Client: The target is the bacterial toxin HicA: MDYSPKRLMKVLEENGWELDRIKSSHHIFKHSETGRTVPIPVHGNRDLGKGLFYKILKQTGINREDL
The starting minibinder is: SRARRLSRRRLRRLRRRLRRFLRRAGVRTRRAFRRASPDDIAGIFLDAFKELLDRYSDEELDVATRRVLRRYGVRLPRDVRADPSGIDEFNESQ

The predicted pose of the binder on its target:
């Protein structure tokens, strides 16, 4: 599975989240309807850990079965 | 260097805030930390970083997070970032 920040950010954008700001190594996404935020750690081309990837999907309400 | 000339007061405050997130999530002891899933630990730090990223530098967060993890018996390698991503990666390698 592709656990890249790039894939995750694309999935977020498809689900109503947009890049709000970048703080250091974190891309902070904000949901346009709810105003909630989630930070995505980006460290070069490194993948996120599988657990963190799915934790972010859970926190953002995105069903991992739909990936 | 003196930990990059970071304020001892700011670091103590940051460590207290990080520990509070862990305690609120039920992770009060080394035993509780070891029982928690990698997802849960990374998620706790993700929640903490949501509140702390705008107030603290990457260096401050790294130093404080490493100190907090050491209290729970975890010593991250120097080449692993002390943030939610690195914590998750390290826990999965154990």
């Amino acid at each position: 599975m592709d656990y890249s920040p790039k894939r995750l950010m694309k999935v977020l954008e498809e689900n109503g989240w947009e890049l709000d700001r970048i703080k250091s190594s974190h891309h902070i996404f904000k949901h346009s309807e709810t105003g909630r935020t989630v930070p995505i750690p980006v460290h070069g081309n490194r993948d996120l850990g599988k657990g963190l990837f799915y934790k972010i999907l859970k926190q953002t309400g995105i069903n991992r079965e739909d990936l | 260097s003196r930990a990059r000339r970071l304020s001892r007061r700011r670091l103590r405050r940051l460590r207290r805030r990080l520990r509070r997130f862990l305690r609120r999530a039920g992770v009060r002891t080394r035993r509780a930390f070891r029982r928690a899933s990698p997802d849960d630990i990374a998620g706790i730090f993700l929640d903490a970083f949501k509140e702390l990223l705008d107030r603290y530098s990457d260096e401050e967060l790294d130093v404080a997070t490493r100190r907090v993890l050491r209290r729970y018996g975890v010593r991250l390698p120097r080449d692993v970032r002390a943030d939610p991503s690195g914590i998750d990666e390290f826990n999965e390698s154990q």
What is the site like?

Consultant: On the target, it spans strands carrying Arg21, Lys23, His26, Ile28 and Pro39, loops including Ser24 and Gly49, and a helix bearing Gly51, Leu52, Lys55 and Gln59. All structures and outcomes here are computed, not measured.

Client: Suppose the binder takes aspartate 54 to asparagine, aspartate 58 to glutamate and aspartate 83 to threonine. Asp54 pairs with target Arg21, Asp58 touches target Ser24, and Asp83 contacts target His26 and His43.

Consultant: That variant comes out far behind in the prediction, with no reliable placement. Losing the salt bridge may matter, but the mutations share the blame.

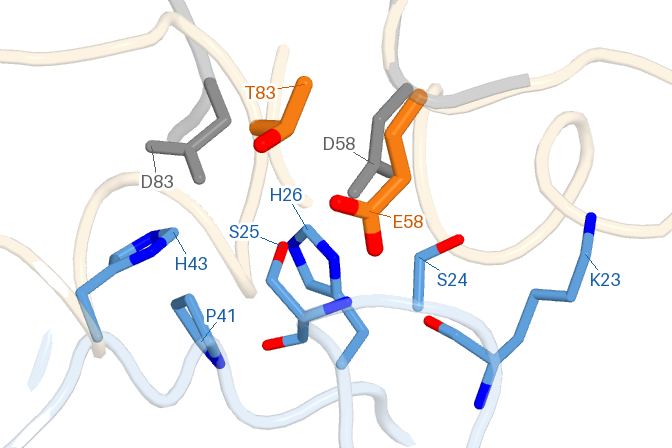
Aspartate 58 to glutamate and aspartate 83 to threonine, overlaid on the earlier pose near target Ser24 and His43, with old side chains gray, new ones orange and target residues blue. These views use one predicted model apiece and draw its polar contacts as dashes; the text follows the consensus of the predictions, so the two can differ.

Client: What about phenylalanine 49 to glutamine, in binder helix 3? The ring rests against target His26.

Consultant: It comes out behind, its position uncertain. A flexible, polar side chain probably replaces ring packing poorly.

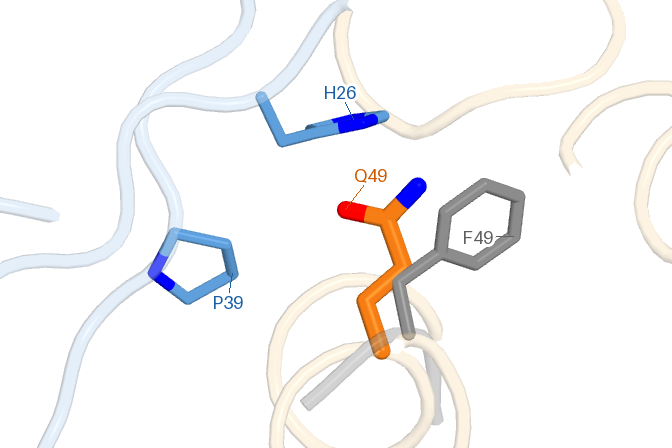
Phenylalanine 49 to glutamine, beside target His26 and Pro39.

Client: And aspartate 54 to alanine with aspartate 83 to leucine, at the contacts with target Arg21 and the histidines?

Consultant: Far behind, without a dependable pose. Both lose their carboxylates, and either loss could be responsible.

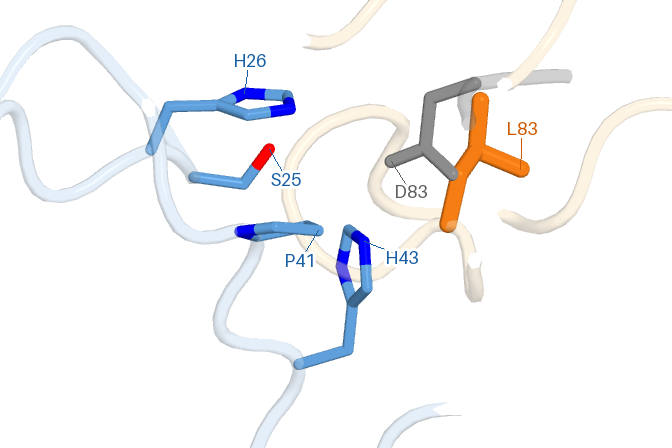
Aspartate 83 to leucine, overlaid on the earlier pose near target His26 and His43.

Client: Take leucine 46 to tyrosine and aspartate 58 to leucine. They touch target Pro39 and Ser24, respectively.

Consultant: The prediction puts this far behind and cannot place it confidently. Tyrosine may be too bulky, or leucine ill suited to a polar loop.

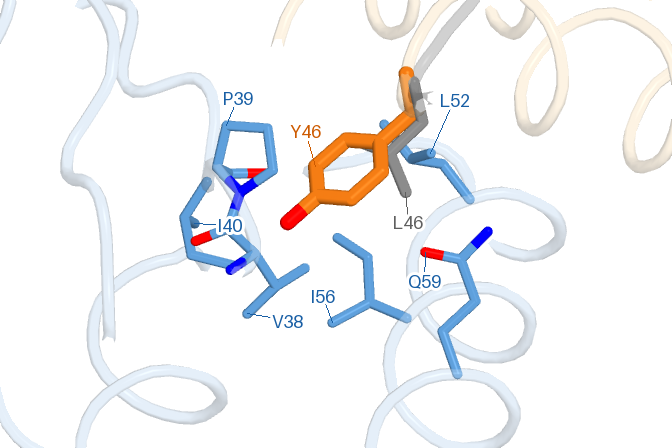
Leucine 46 to tyrosine, overlaid on the earlier pose near target Pro39 and Gln59.

Client: How about aspartate 39 to leucine? Asp39 lies against target Gly51.

Consultant: It falls behind, with no settled pose. Nearby target lysines may favor an acid.

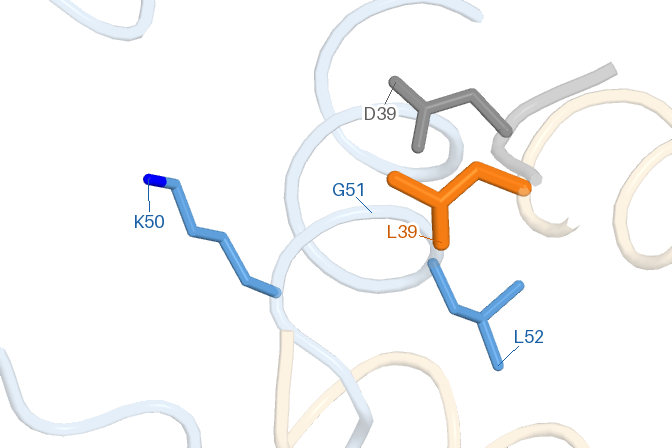
Aspartate 39 to leucine, overlaid on the earlier pose near target Lys50 and Gly51.

Client: Consider alanine 42 to isoleucine and glutamate 89 to tyrosine. Ala42 grazes target Leu52, while Glu89 pairs with target Arg46.

Consultant: This comes out far ahead in the prediction and becomes the current lead. Ile42 packs against target Leu52 and Lys55, while Tyr89 finds no lasting partner. Added nonpolar packing is a plausible reason, though neither mutation appears alone.

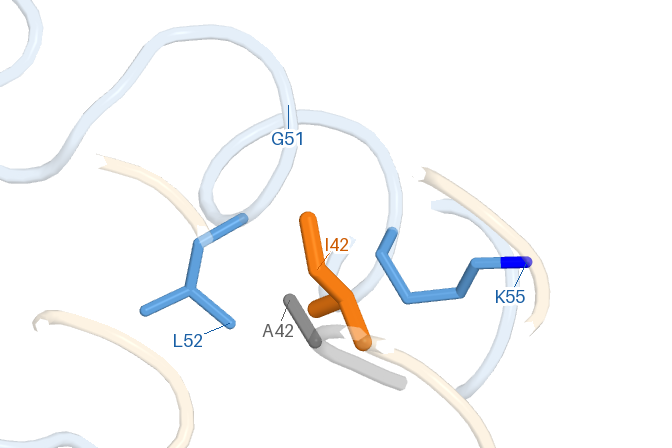
Alanine 42 to isoleucine, beside target Leu52 and Lys55.

Client: From there, aspartate 54 to glycine and aspartate 88 to glutamate? Asp54 pairs with target Arg21; Asp88, in binder helix 5, hydrogen-bonds to the target backbone at Gly49 and Leu52.

Consultant: Far behind the current lead, with no trustworthy placement. Glycine removes the salt bridge, and glutamate may overreach those backbone partners.

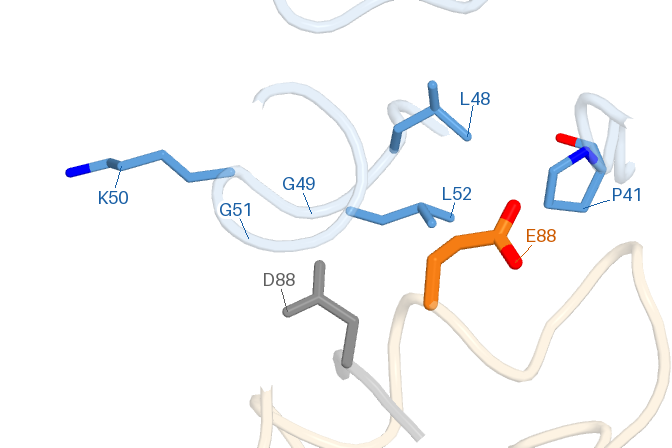
Aspartate 88 to glutamate, overlaid on the earlier pose near target Gly49 and Leu52.

Client: What of serine 85 to asparagine? Ser85 touches target Pro41 and hydrogen-bonds to target His43.

Consultant: It lands far behind, lacking a clear pose. In this lead, a larger side chain may disrupt that hydrogen bond.

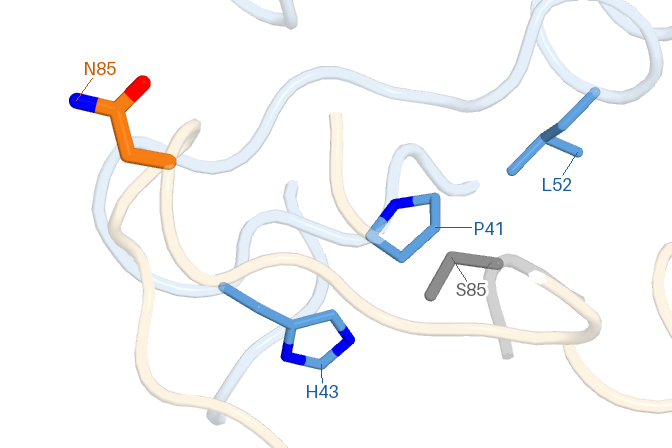
Serine 85 to asparagine, overlaid on the earlier pose near target Pro41 and His43.

Client: And isoleucine 42 to alanine with glycine 43 to serine? Ile42 covers target Leu52 and Lys55; Gly43 only brushes target Lys55 and Gln59.

Consultant: The pair comes out far behind. Ser43 reaches target Lys55, but Ala42 hardly meets target Leu52. That suggests position 42 needs bulk, although serine could contribute.

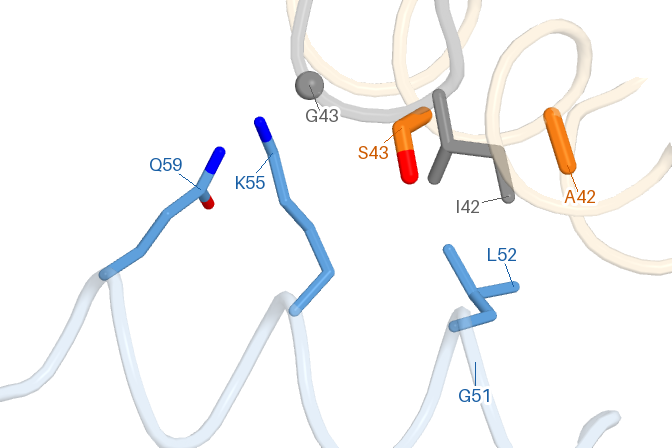
Isoleucine 42 to alanine and glycine 43 to serine, beside target Leu52, Lys55 and Gln59.

Client: Suppose aspartate 54 to glutamine and arginine 81 to methionine. They contact target Arg21 and His43, respectively.

Consultant: Far behind in the prediction, and not reliably positioned. Every Asp54 replacement so far removes its charge and loses, though always alongside other mutations.

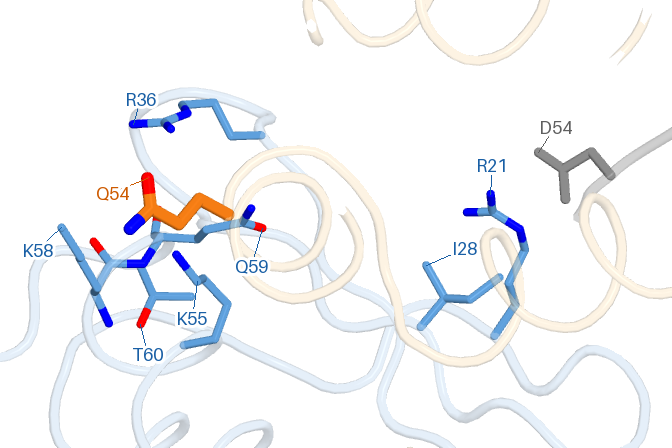
Aspartate 54 to glutamine, overlaid on the earlier pose near target Arg21.

Client: How about aspartate 39 to isoleucine, arginine 55 to tyrosine and tyrosine 56 to phenylalanine? Asp39 now makes a backbone hydrogen bond with target Lys55. Arg55 grazes target Lys23, with which Tyr56 makes a backbone hydrogen bond.

Consultant: These come out far behind, with an uncertain pose. Removing the acid near target lysines may hurt again, but the effects are inseparable.

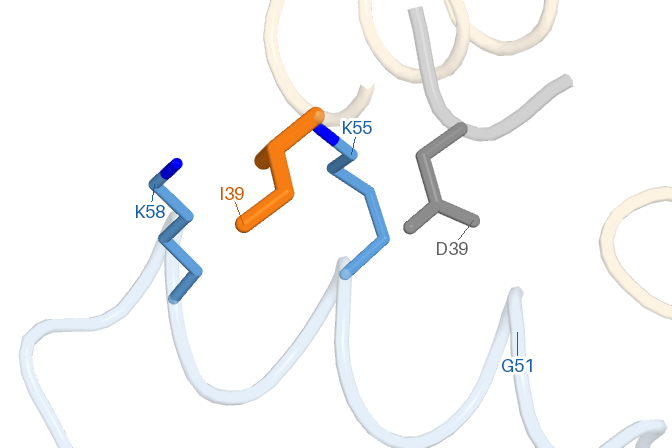
Aspartate 39 to isoleucine, overlaid on the earlier pose near target Lys55 and Lys58.

Client: What about leucine 53 to valine? Leu53 packs against target His26, Ile28 and Pro39, and its backbone hydrogen-bonds to target Lys23.

Consultant: Valine comes out ahead, giving a new current lead. It keeps those contacts except Pro39. Binder Asp54 takes over Tyr56's backbone bond to target Lys23, and Ser85 releases target His43. The smaller side chain may seat the helix better, though the contacts don't settle it.

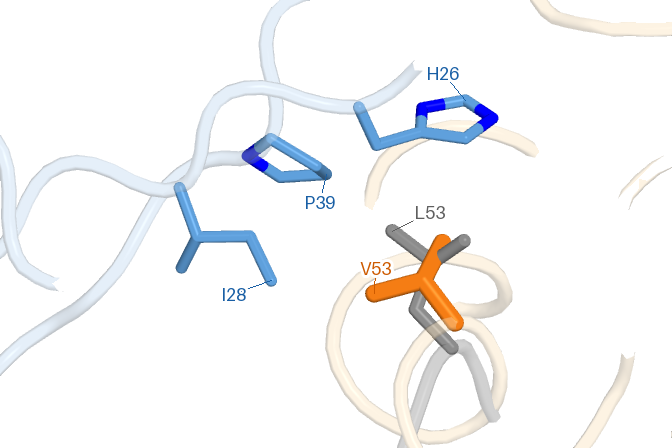
Leucine 53 to valine, beside target His26, Ile28 and Pro39.

Client: Take aspartate 39 to tryptophan, isoleucine 42 to asparagine and aspartate 88 to tyrosine. Asp39 bonds to target Lys55, while Ile42 and Asp88 both touch target Gly51 and Leu52.

Consultant: The prediction leaves this far behind. Trp39 spreads over target Tyr54, Lys55 and Lys58, but Asn42 scarcely makes contact and Tyr88 keeps only target Gly51. Uncovering target Leu52 probably outweighs the gain.

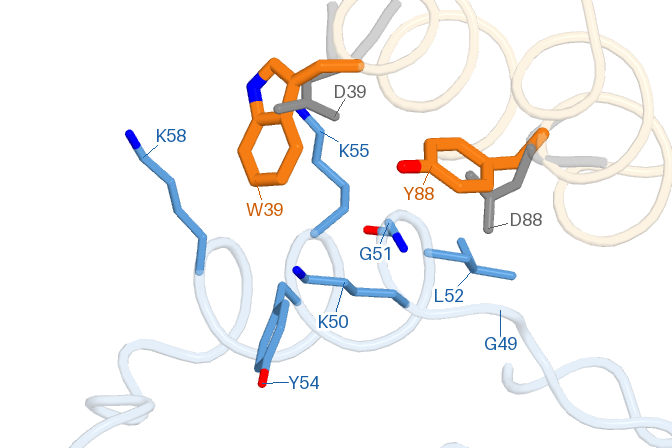
Aspartate 88 to tyrosine and aspartate 39 to tryptophan, beside target Gly51, Leu52 and Lys55.

Client: And arginine 55 to glutamate with aspartate 88 to tyrosine? Arg55 brushes target Lys23; Asp88 bonds to the target backbone at Gly51 and Leu52.

Consultant: It comes out far behind. Glu55 has no stable partner, and Tyr88 touches target Gly49 and Gly51 without those hydrogen bonds. The ring may be too large there.

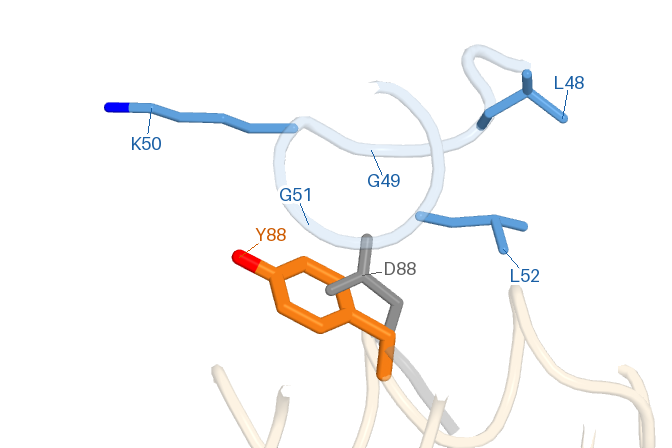
Aspartate 88 to tyrosine, beside target Gly49, Gly51 and Leu52.

Client: What of arginine 81 to proline? This binder loop residue leans on target His43.

Consultant: Proline falls far behind, with no dependable placement. Losing arginine's contact or stiffening the loop could explain it.

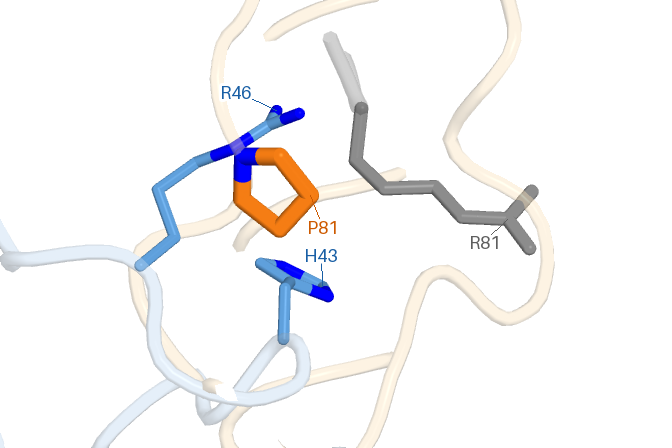
Arginine 81 to proline, overlaid on the earlier pose near target His43 and Arg46.

Client: Consider serine 85 to asparagine in the current lead, where Ser85 touches only target Pro41.

Consultant: It comes out about level, so the lead stands. Asn85 packs against target Leu48 and Leu52 and bonds to the target's Gly49 backbone. Perhaps it is tolerated now because there is no bond to target His43 to lose.

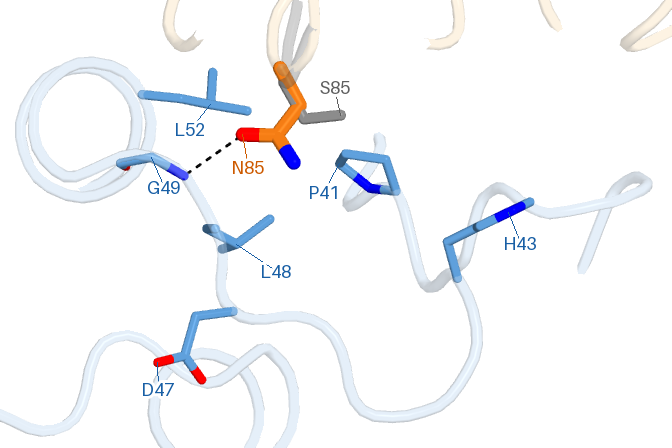
Serine 85 to asparagine, beside target Leu48, Gly49 and Leu52.

Client: Suppose that mutation joins lysine 50 to threonine and aspartate 88 to threonine. Binder Lys50 contacts target Val38, Pro39 and Gln59; Asp88 lies against target Gly49, Gly51 and Leu52.

Consultant: Together they come out ahead and form the current lead. Thr50 touches target Pro39, Thr88 keeps the packing without the hydrogen bonds, and Asn85 sits as before. Binder Asp39 gains a salt bridge with target Lys55. Since Asn85 alone is neutral, one or both compact threonines probably help.

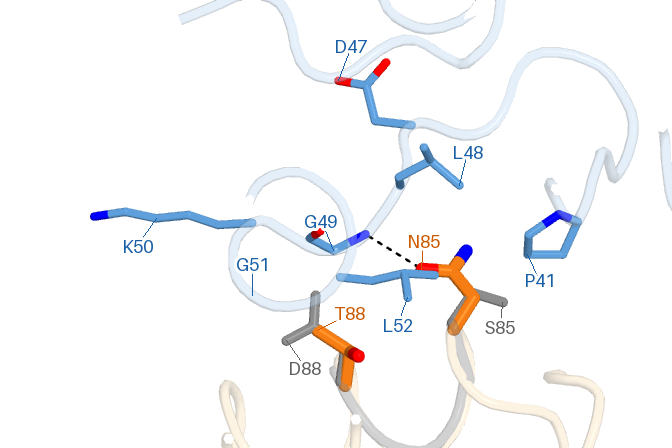
Aspartate 88 to threonine and serine 85 to asparagine, beside target Leu48, Gly49 and Leu52.

Client: How about isoleucine 42 to leucine and leucine 46 to isoleucine? Ile42 touches target Leu52 and Lys55; Leu46 touches target Pro39, Leu52 and Gln59.

Consultant: The swap comes out behind. Leu42 keeps both partners, but Ile46 trades target Pro39 for Lys55, and binder Asp47 loses its hydrogen bond to target Gln59. Branching position seems to matter.

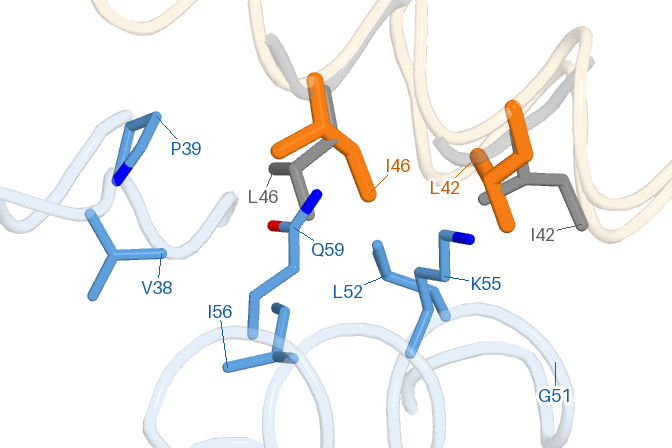
Leucine 46 to isoleucine and isoleucine 42 to leucine, beside target Pro39, Leu52 and Gln59.

Client: And isoleucine 42 to asparagine with arginine 55 to tyrosine? Ile42 covers target Leu52 and Lys55; Arg55 grazes target Lys23.

Consultant: Behind in the prediction. Asn42 only skims target Gly51 and Leu52, and Tyr55 has no consistent contact. Lost nonpolar packing is the likelier cause.

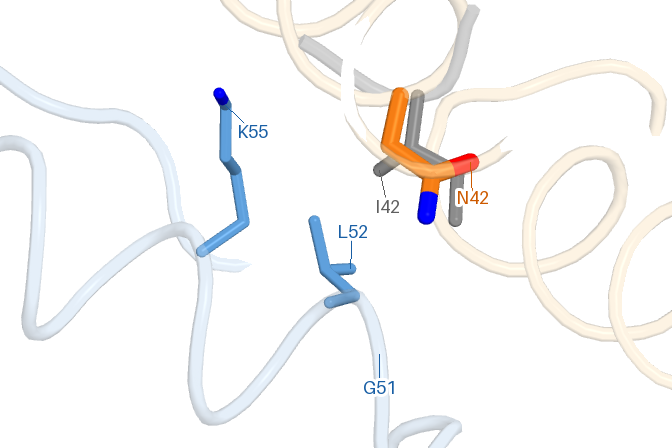
Isoleucine 42 to asparagine, beside target Gly51, Leu52 and Lys55.

Client: Which design is best overall?

Consultant: The one carrying Ile42, Thr50, Val53, Asn85, Thr88 and Tyr89. It comes out far ahead of the start, with a confidently predicted interface.
Its sequence is: SRARRLSRRRLRRLRRRLRRFLRRAGVRTRRAFRRASPDDIIGIFLDAFTELVDRYSDEELDVATRRVLRRYGVRLPRDVRADPNGITYFNESQ

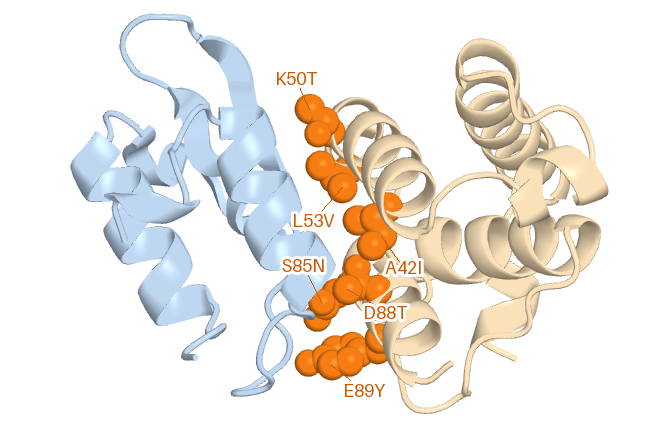
The whole final complex, with the target pale blue, the binder pale orange and side chains that differ from the start as orange spheres.

Client: What does this target want from a binder?

Consultant: The predictions favor nonpolar packing from binder helix 3: Ile42 and Leu46 against target Leu52, and Phe49 and Val53 against target His26. Around these they favor acids, with Asp39, Asp47, Asp54 and Asp58 meeting target Lys55, Gln59, Arg21 and Ser24, respectively. Compact Thr50 suits target Pro39, Asn85 and Thr88 fit along target Gly49 to Leu52, and Arg81 is worth keeping.

They disfavor small or polar residues at binder position 42, long or bulky ones at 88, and losing the acid at 39 or 54, though much of that evidence comes from combined mutations.